How does a small protein grip a surface where hydrophobic side chains lie among many acidic ones? Burying the former is favorable, but a carboxylate gives up its water reluctantly unless it finds a polar partner. This is the problem posed by the strands and loops of our target, a phosphodiester glycosidase domain-containing protein from Catenulisporales.

Target sequence: MTNTGTGWRLSDADDAGVGYDGEQARRLIGSRFAWATAETWFAADDGRRLGVVTNGARAMVILVNGDDDPGEHLAAFGAEGESCGYILANGQSDTYADRDTVPLDTAGRAVAHLIDHGTWPDDVGVIADRGDPT

The starting design, a helical minibinder of 72 residues: RRPRRRAWEARREHERARRENKGNPRALGRVVLDIARGYADDPDYDARIPLDAFRPYLPPEVVAELERELFQ

Backbone model:
Amino acid sequence: MTNTGTGWRLSDADDAGVGYDGEQARRLIGSRFAWATAETWFAADDGRRLGVVTNGARAMVILVNGDDDPGEHLAAFGAEGESCGYILANGQSDTYADRDTVPLDTAGRAVAHLIDHGTWPDDVGVIADRGDPT
Amino acid sequence: RRPRRRAWEARREHERARRENKGNPRALGRVVLDIARGYADDPDYDARIPLDAFRPYLPPEVVAELERELFQ
């Protein structure tokens, strides 16, 4: 069941401690919009949170190291415009610049890489959000 | 603007609410209600979503009270 070096678990509303490897996480992310909320969160044993908010075509992908960490998010440098339809767990709808999101397939691959290897893939952009006022 | 901030802030708020009100479901219900009422002026807001996210942690009578307060 759990086969990663980090012990990532699904941390949605009622996480029963089910461990996820990268392929399992990628599969969940790719299917989630069709069935339920547009938001998927994983938690690691060390306090990290990994979140994916999708509108069905693109995703905002967030990694934080703990409750006080503004974290970082994936980016598609060079993408222009914005997209809406990102439904948050608190009931709000968000609109994000496309440069601050990635295509959904890219999100699934990047999350799988992070879970399996502890790093983002070299071919995705990352924006560090640390140091900004919160 | 910090677009990812709303998503993480919303998630952190939910995690804090559950942690701080563990074992006190009426207090957790009041937090859910306060969250939803904070967005009452947003025409795109959907209070069903956070209610469903918290439903597994709430007794049925608290859920029924929330439904009356939010959707009456």

All structures and binding effects here are computed, and none is measured. Each variant makes one mutation in the binder, starting from the best design so far.

## Valine at position 11

If valine is introduced in place of Arg11, predicted binding weakens greatly. The arginine, in helix 1, rests against target Trp41 and hydrogen-bonds to the side chain and backbone of target Ser11. Valine's short, nonpolar side chain cannot make those bonds, which may explain why the variant finds no reliable binding mode.

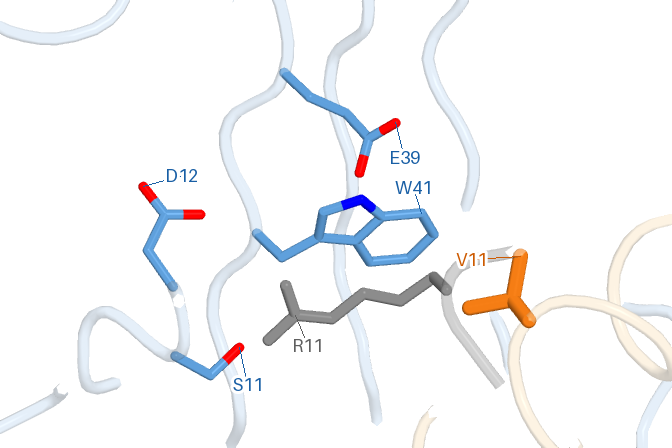
Valine (new, orange) in place of Arg11 (old, gray), with the variant laid onto the earlier design's pose beside target Ser11 and Trp41 (blue). Each close-up shows one of several predicted models, with close polar atoms joined by dashes; the description keeps to bonds found in a majority of the models.

## Methionine at position 8

Here methionine in place of Trp8 lowers predicted binding. From helix 1, the indole contacts target Trp41, Arg49, Val64 and Asp67. The variant cannot be placed with confidence; a thin, flexible chain presumably makes a poor substitute for a broad ring.

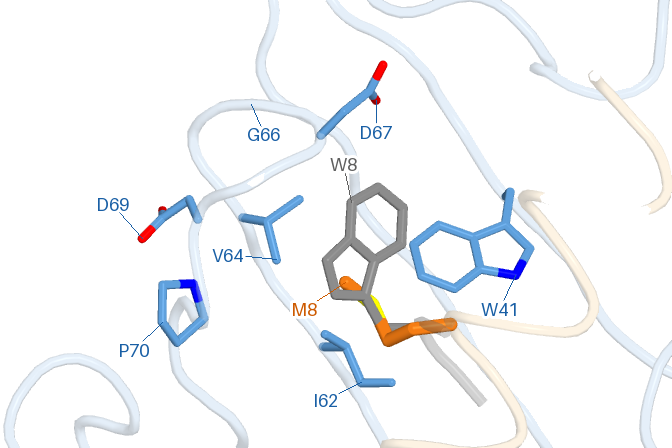
Methionine in place of Trp8, with target Trp41, Val64 and Asp67.

## Methionine at position 3

In terms of predicted binding, methionine in place of Pro3 leaves the binder on par with the best design so far. This loop position keeps target Tyr96 and now also reaches target Asp94 and Thr95. Binder Arg4 gains a salt bridge to target Asp100 but loses packing against target Ile62 and Asp129, so the changes may cancel.

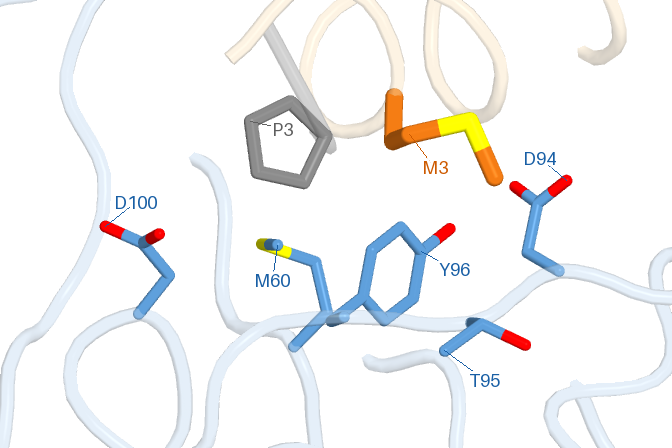
Methionine in place of Pro3, with target Asp94, Thr95 and Tyr96.

## Methionine at position 18

According to the structural model, methionine in place of Arg18 decreases binding, and the variant's placement is uncertain. This helix 1 arginine only grazes target Ser11, Asp12 and Ala13, so packing explains little. Its attraction to nearby carboxylates may be what is lost.

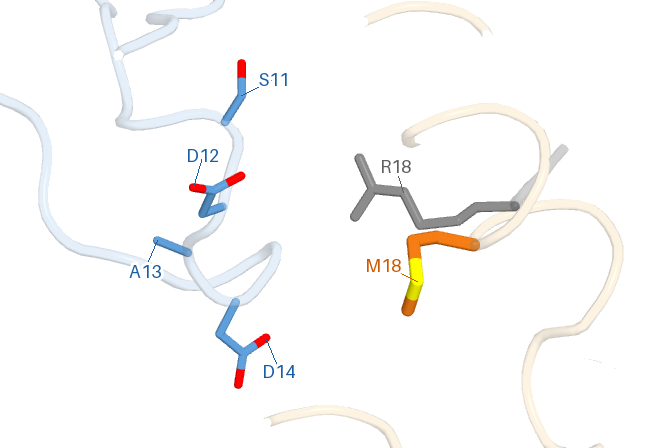
Methionine in place of Arg18, with target Ser11, Asp12, Ala13 and Asp14.

## Tyrosine at position 11

In silico, affinity with tyrosine in place of Arg11 matches that of the best design so far. The ring lies against target Ser11, Trp41 and Arg49, hydrogen-bonding to the last, and binder Tyr57 gains a bond to the backbone of target Asp12. Unlike valine, tyrosine seems large and polar enough to stand in here, but it is not kept.

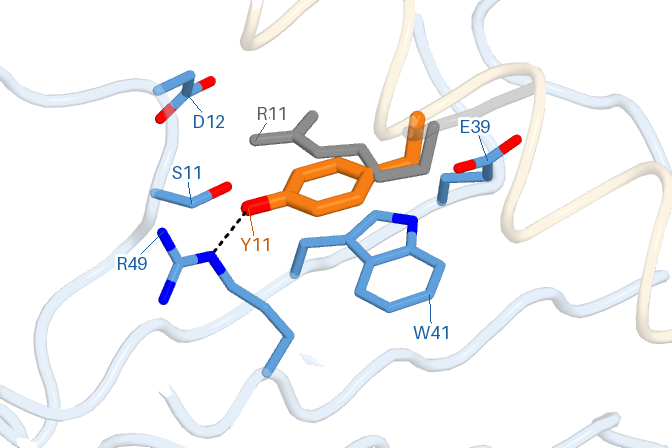
Tyrosine in place of Arg11, with target Ser11, Trp41 and Arg49.

## Asparagine at position 46

With asparagine in place of Asp46, affinity is expected to stay level with the best design so far. Both residues make the same backbone-to-backbone hydrogen bond from this loop to target Gly91, which suggests that the side chain's charge matters little.

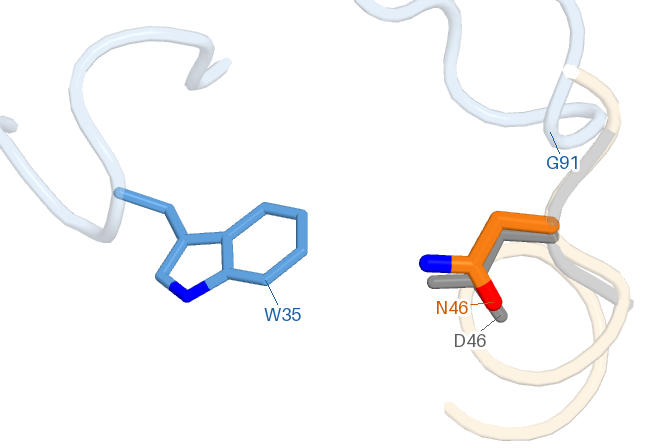
Asparagine in place of Asp46, with target Trp35 and Gly91.

## Methionine at position 15

If methionine is introduced in place of Glu15, binding is predicted to weaken. This helix 1 glutamate forms a salt bridge with target Arg49 while sitting near the like charge of target Asp67. Methionine can neither pair nor repel, and yields no dependable pose, so the bridge seems to outweigh the repulsion.

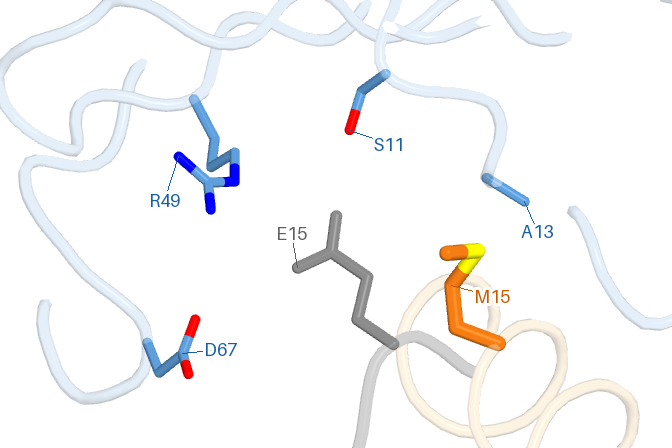
Methionine in place of Glu15, with target Arg49 and Asp67.

## Phenylalanine at position 49

Here phenylalanine in place of Ile49, in helix 3, keeps predicted binding steady. The ring retains target Ile87 and Gly91 but gives up target Ala89. Among other shifts, binder Arg11 gains a salt bridge to target Glu39, while binder Asp46 loses its bond to target Gly91, apparently an even trade.

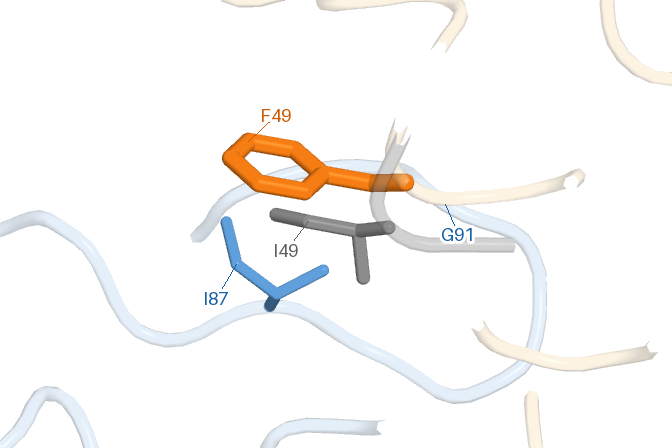
Phenylalanine in place of Ile49, with the old binder laid onto the new pose beside target Ile87 and Gly91.

## Glutamine at position 6

In predicted binding, glutamine in place of Arg6 makes the binder inferior to the best design so far. This helix 1 arginine leans on target Leu88 and pairs with target Asp94. Glutamine is polar but cannot form a salt bridge, a plausible reason why no convincing complex emerges.

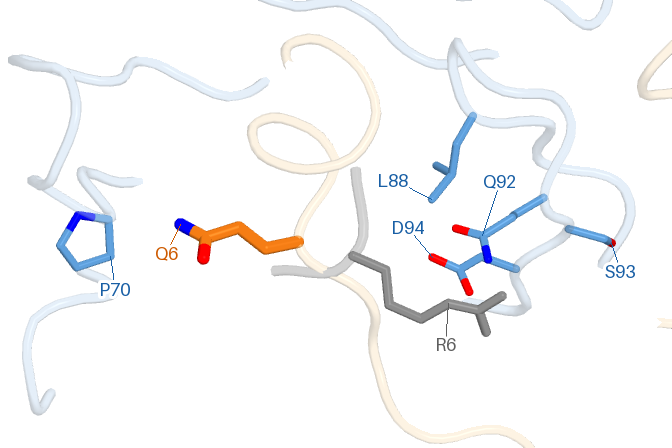
Glutamine in place of Arg6, with target Leu88, Ser93 and Asp94.

## Methionine at position 6

According to the structural model, methionine in place of Arg6 decreases binding and leaves the pose in doubt. Methionine mimics arginine's hydrocarbon stem, as glutamine mimics some of its polarity. Since neither suffices, we infer that the charge facing target Asp94 matters.

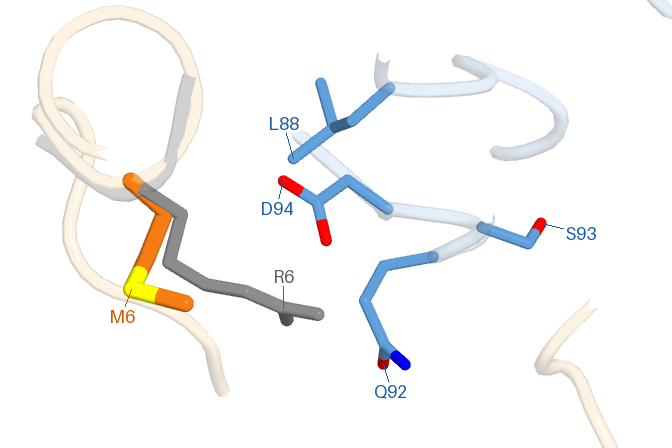
Methionine in place of Arg6, with target Leu88, Ser93 and Asp94.

## Leucine at position 5

In silico, affinity with leucine in place of Arg5 is on par with the best design so far, still the starting design. The loop arginine has no lasting target contact, and leucine merely brushes target Pro70, while binder Arg4 slips off target Ile62. Little hydrophobic surface appears to be buried.

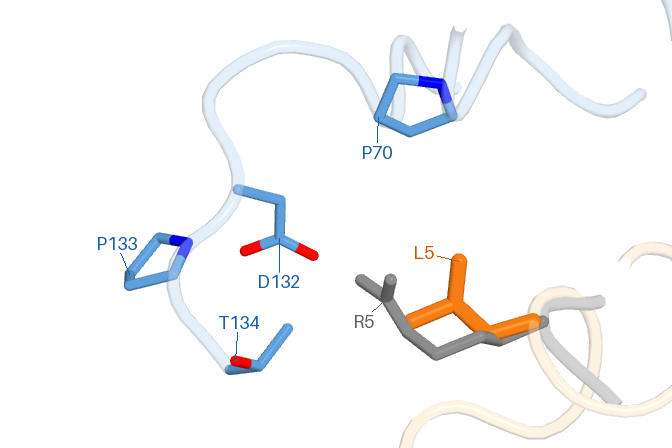
Leucine in place of Arg5, with target Pro70 and Asp132.

## Leucine at position 50

With leucine in place of Pro50, predicted affinity rises far above the best design so far. Both residues contact target Asn90, while binder Arg4 loses target Ile62 and binder His14 loses target Asn90, so the contacts do not explain the gain. Perhaps removing proline's backbone constraint lets helix 3 settle better. We carry this mutation forward.

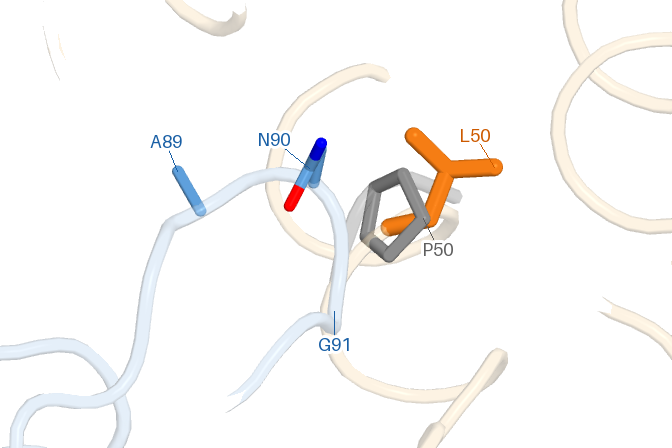
Leucine in place of Pro50, with target Ala89, Asn90 and Gly91.

## Isoleucine at position 2

If isoleucine is introduced in place of Arg2, predicted binding stays about the same. In the Leu50 design this loop arginine has no stable partner, whereas isoleucine touches target Asp129. Neighboring contacts shuffle, and binder Trp8 loses target Asp67 and its bond to the backbone of target Asp69, possibly offsetting any gain.

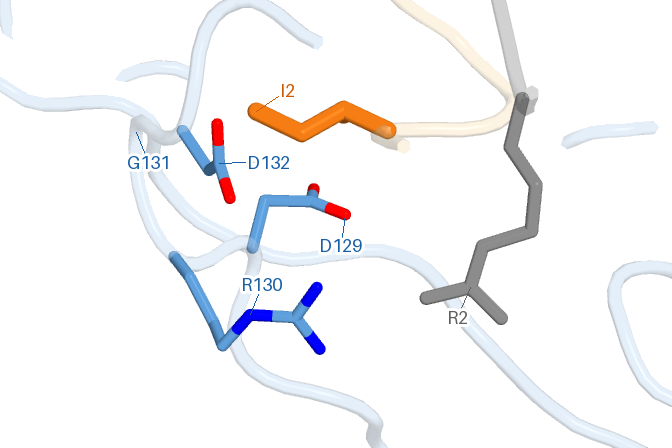
Isoleucine in place of Arg2, with the old binder laid onto the new pose beside target Asp129 and Asp132.

## Glycine at position 10

Here glycine in place of Ala10 raises predicted binding. Contact between this helix 1 position and target Asn90 becomes marginal, and binder Tyr39 loses its hydrogen bond to target Gln92. Neither change accounts for the result, and glycine usually destabilizes helices. Gly10 joins Leu50 in the best design so far.

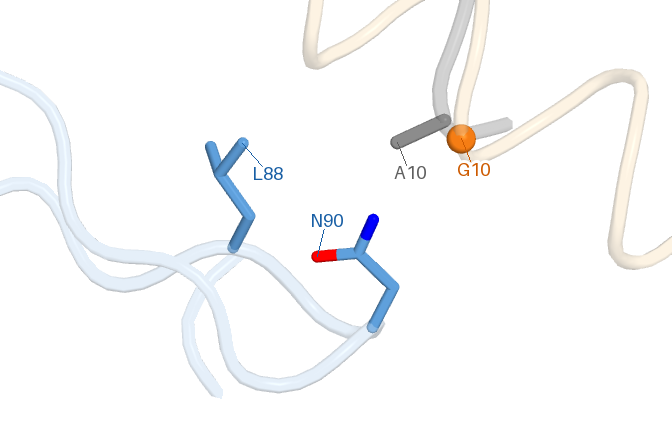
Glycine in place of Ala10, with target Leu88 and Asn90.

## Leucine at position 5, revisited

In terms of predicted binding, leucine in place of Arg5 makes the binder superior to the best design so far. The arginine by now hydrogen-bonds to the backbone of target Asp129; leucine instead nestles against target Met60, Ile62, His73 and Asp129. Binder Arg6 and Trp8 also pick up target Leu88 and Pro70, respectively. The same mutation is neutral in the starting design, so the intervening changes may bring this partly hydrophobic patch within reach. We keep Leu5.

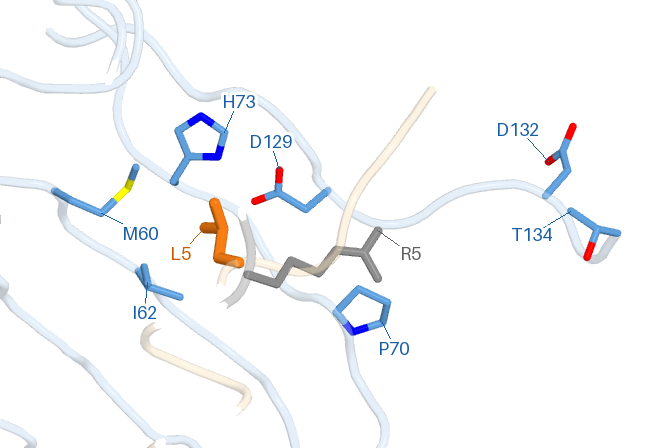
Leucine in place of Arg5, with target Met60, Ile62, His73 and Asp129.

## Methionine at position 7

According to the structural model, methionine in place of Ala7 decreases binding. This helix 1 alanine lightly touches target Glu39, Trp41, Val53, Ile62, Leu88 and Tyr96. Methionine presses against target Glu39, Trp41, Gly51, Val52, Val53 and Leu88, but binder Leu5 loses target Met60 and Ile62. Added bulk seems to displace the neighboring loop.

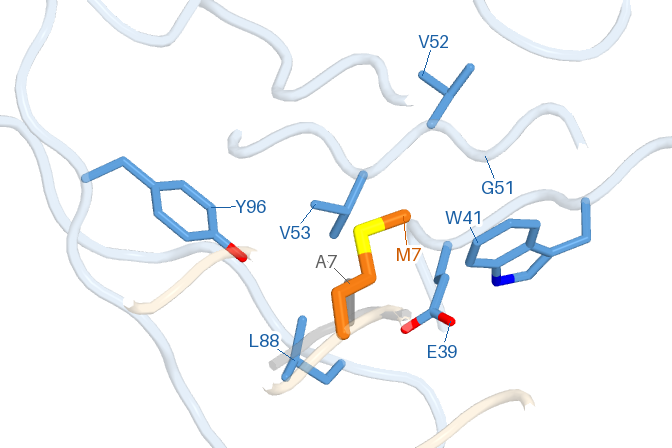
Methionine in place of Ala7, with target Glu39, Trp41, Val53 and Leu88.

## Tyrosine at position 11, revisited

In silico, affinity with tyrosine in place of Arg11 declines sharply relative to the best design so far. Tyrosine again meets target Ser11, Trp41 and Arg49, but the arginine it replaces now forms a salt bridge with target Asp12. Binder Leu5, Arg6 and Trp8 also lose contacts, with target His73, Leu88 and Asp69 respectively. These losses may explain why a previously tolerated mutation becomes costly.

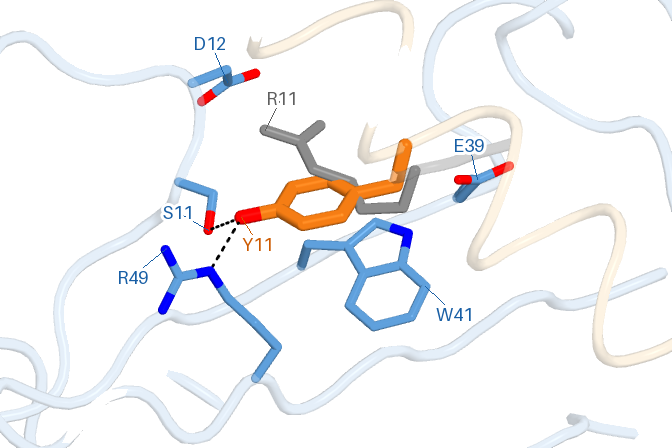
Tyrosine in place of Arg11, with target Ser11, Asp12, Trp41 and Arg49.

## Lysine at position 7

With lysine in place of Ala7, predicted affinity sinks far below the best design so far, and no trustworthy pose remains. Apart from target Glu39, the alanine's surroundings are largely hydrophobic. Lysine probably shares methionine's problem of size and adds the cost of burying a charge.

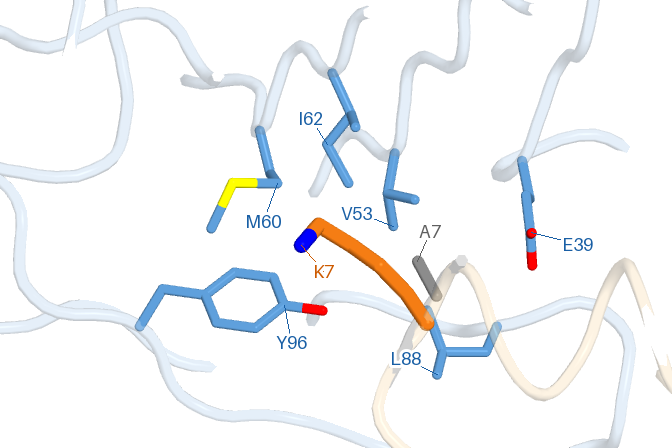
Lysine in place of Ala7, with target Glu39, Val53, Ile62 and Leu88.

## Lysine at position 8

If lysine is introduced in place of Trp8, predicted binding weakens greatly. Tryptophan spans target Trp41, Arg49, Val64, Asp67 and Pro70 and hydrogen-bonds to the backbone of target Asp69. Lysine reaches only target Ile62, Val64 and the Pro70 backbone. Binder Arg11 also exchanges target Asp12 for Asp67, approaching the like charge of target Arg49. As with methionine, a flexible chain appears unable to replace the ring.

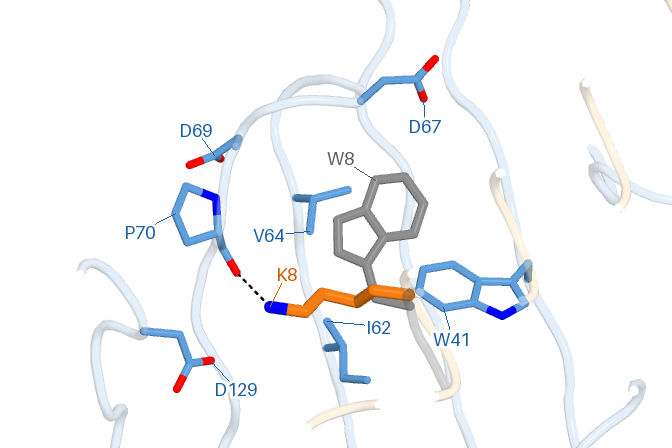
Lysine in place of Trp8, with target Trp41, Ile62, Val64 and Pro70.

## What this target wants

The best design overall has leucine in place of Arg5, glycine in place of Ala10 and leucine in place of Pro50. It has a confidently modelled interface and is predicted to bind far better than the starting design.

Final sequence: RRPRLRAWEGRREHERARRENKGNPRALGRVVLDIARGYADDPDYDARILLDAFRPYLPPEVVAELERELFQ

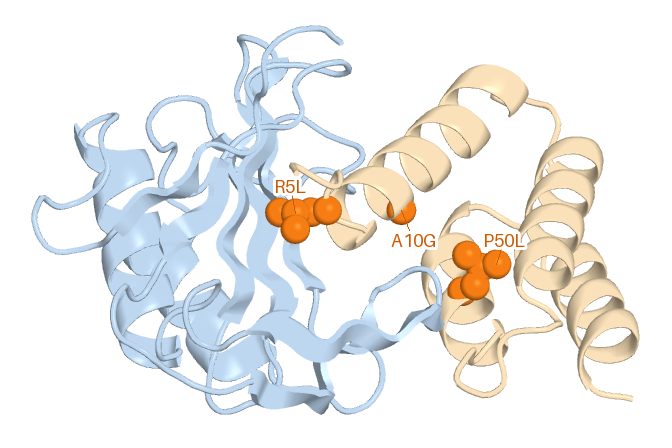
The final complex, with the target in pale blue, the binder in pale orange and side chains that differ from the start as orange spheres.

The predictions favor a helix 1 that combines aromatic packing with matched charges. Binder position 8 wants tryptophan's broad ring against target Trp41 and Val64. Around it, binder Arg6 pairs with target Asp94, binder Arg11 and Arg18 with target Asp12, and binder Glu15 with target Arg49. Binder Arg12 also pairs with target Asp68, though no variant tests it.

Hydrophobic side chains flank this core. Leucine is favored at binder position 5 when it can reach target Met60 and Ile62. In helix 3, position 49 accepts isoleucine or phenylalanine against target Ile87. Beside target Asn90, the predictions prefer leucine to proline at binder position 50 and glycine to alanine at position 10, for reasons the contacts leave open. Binder positions 2, 3 and 46 tolerate the mutations tried.

The predictions argue against long side chains at binder position 7, flexible replacements for Trp8, and removal of the paired charges. They also depend on context: as positions 5 and 11 show, a mutation that is neutral in one design can help or harm once the rest of the binder changes.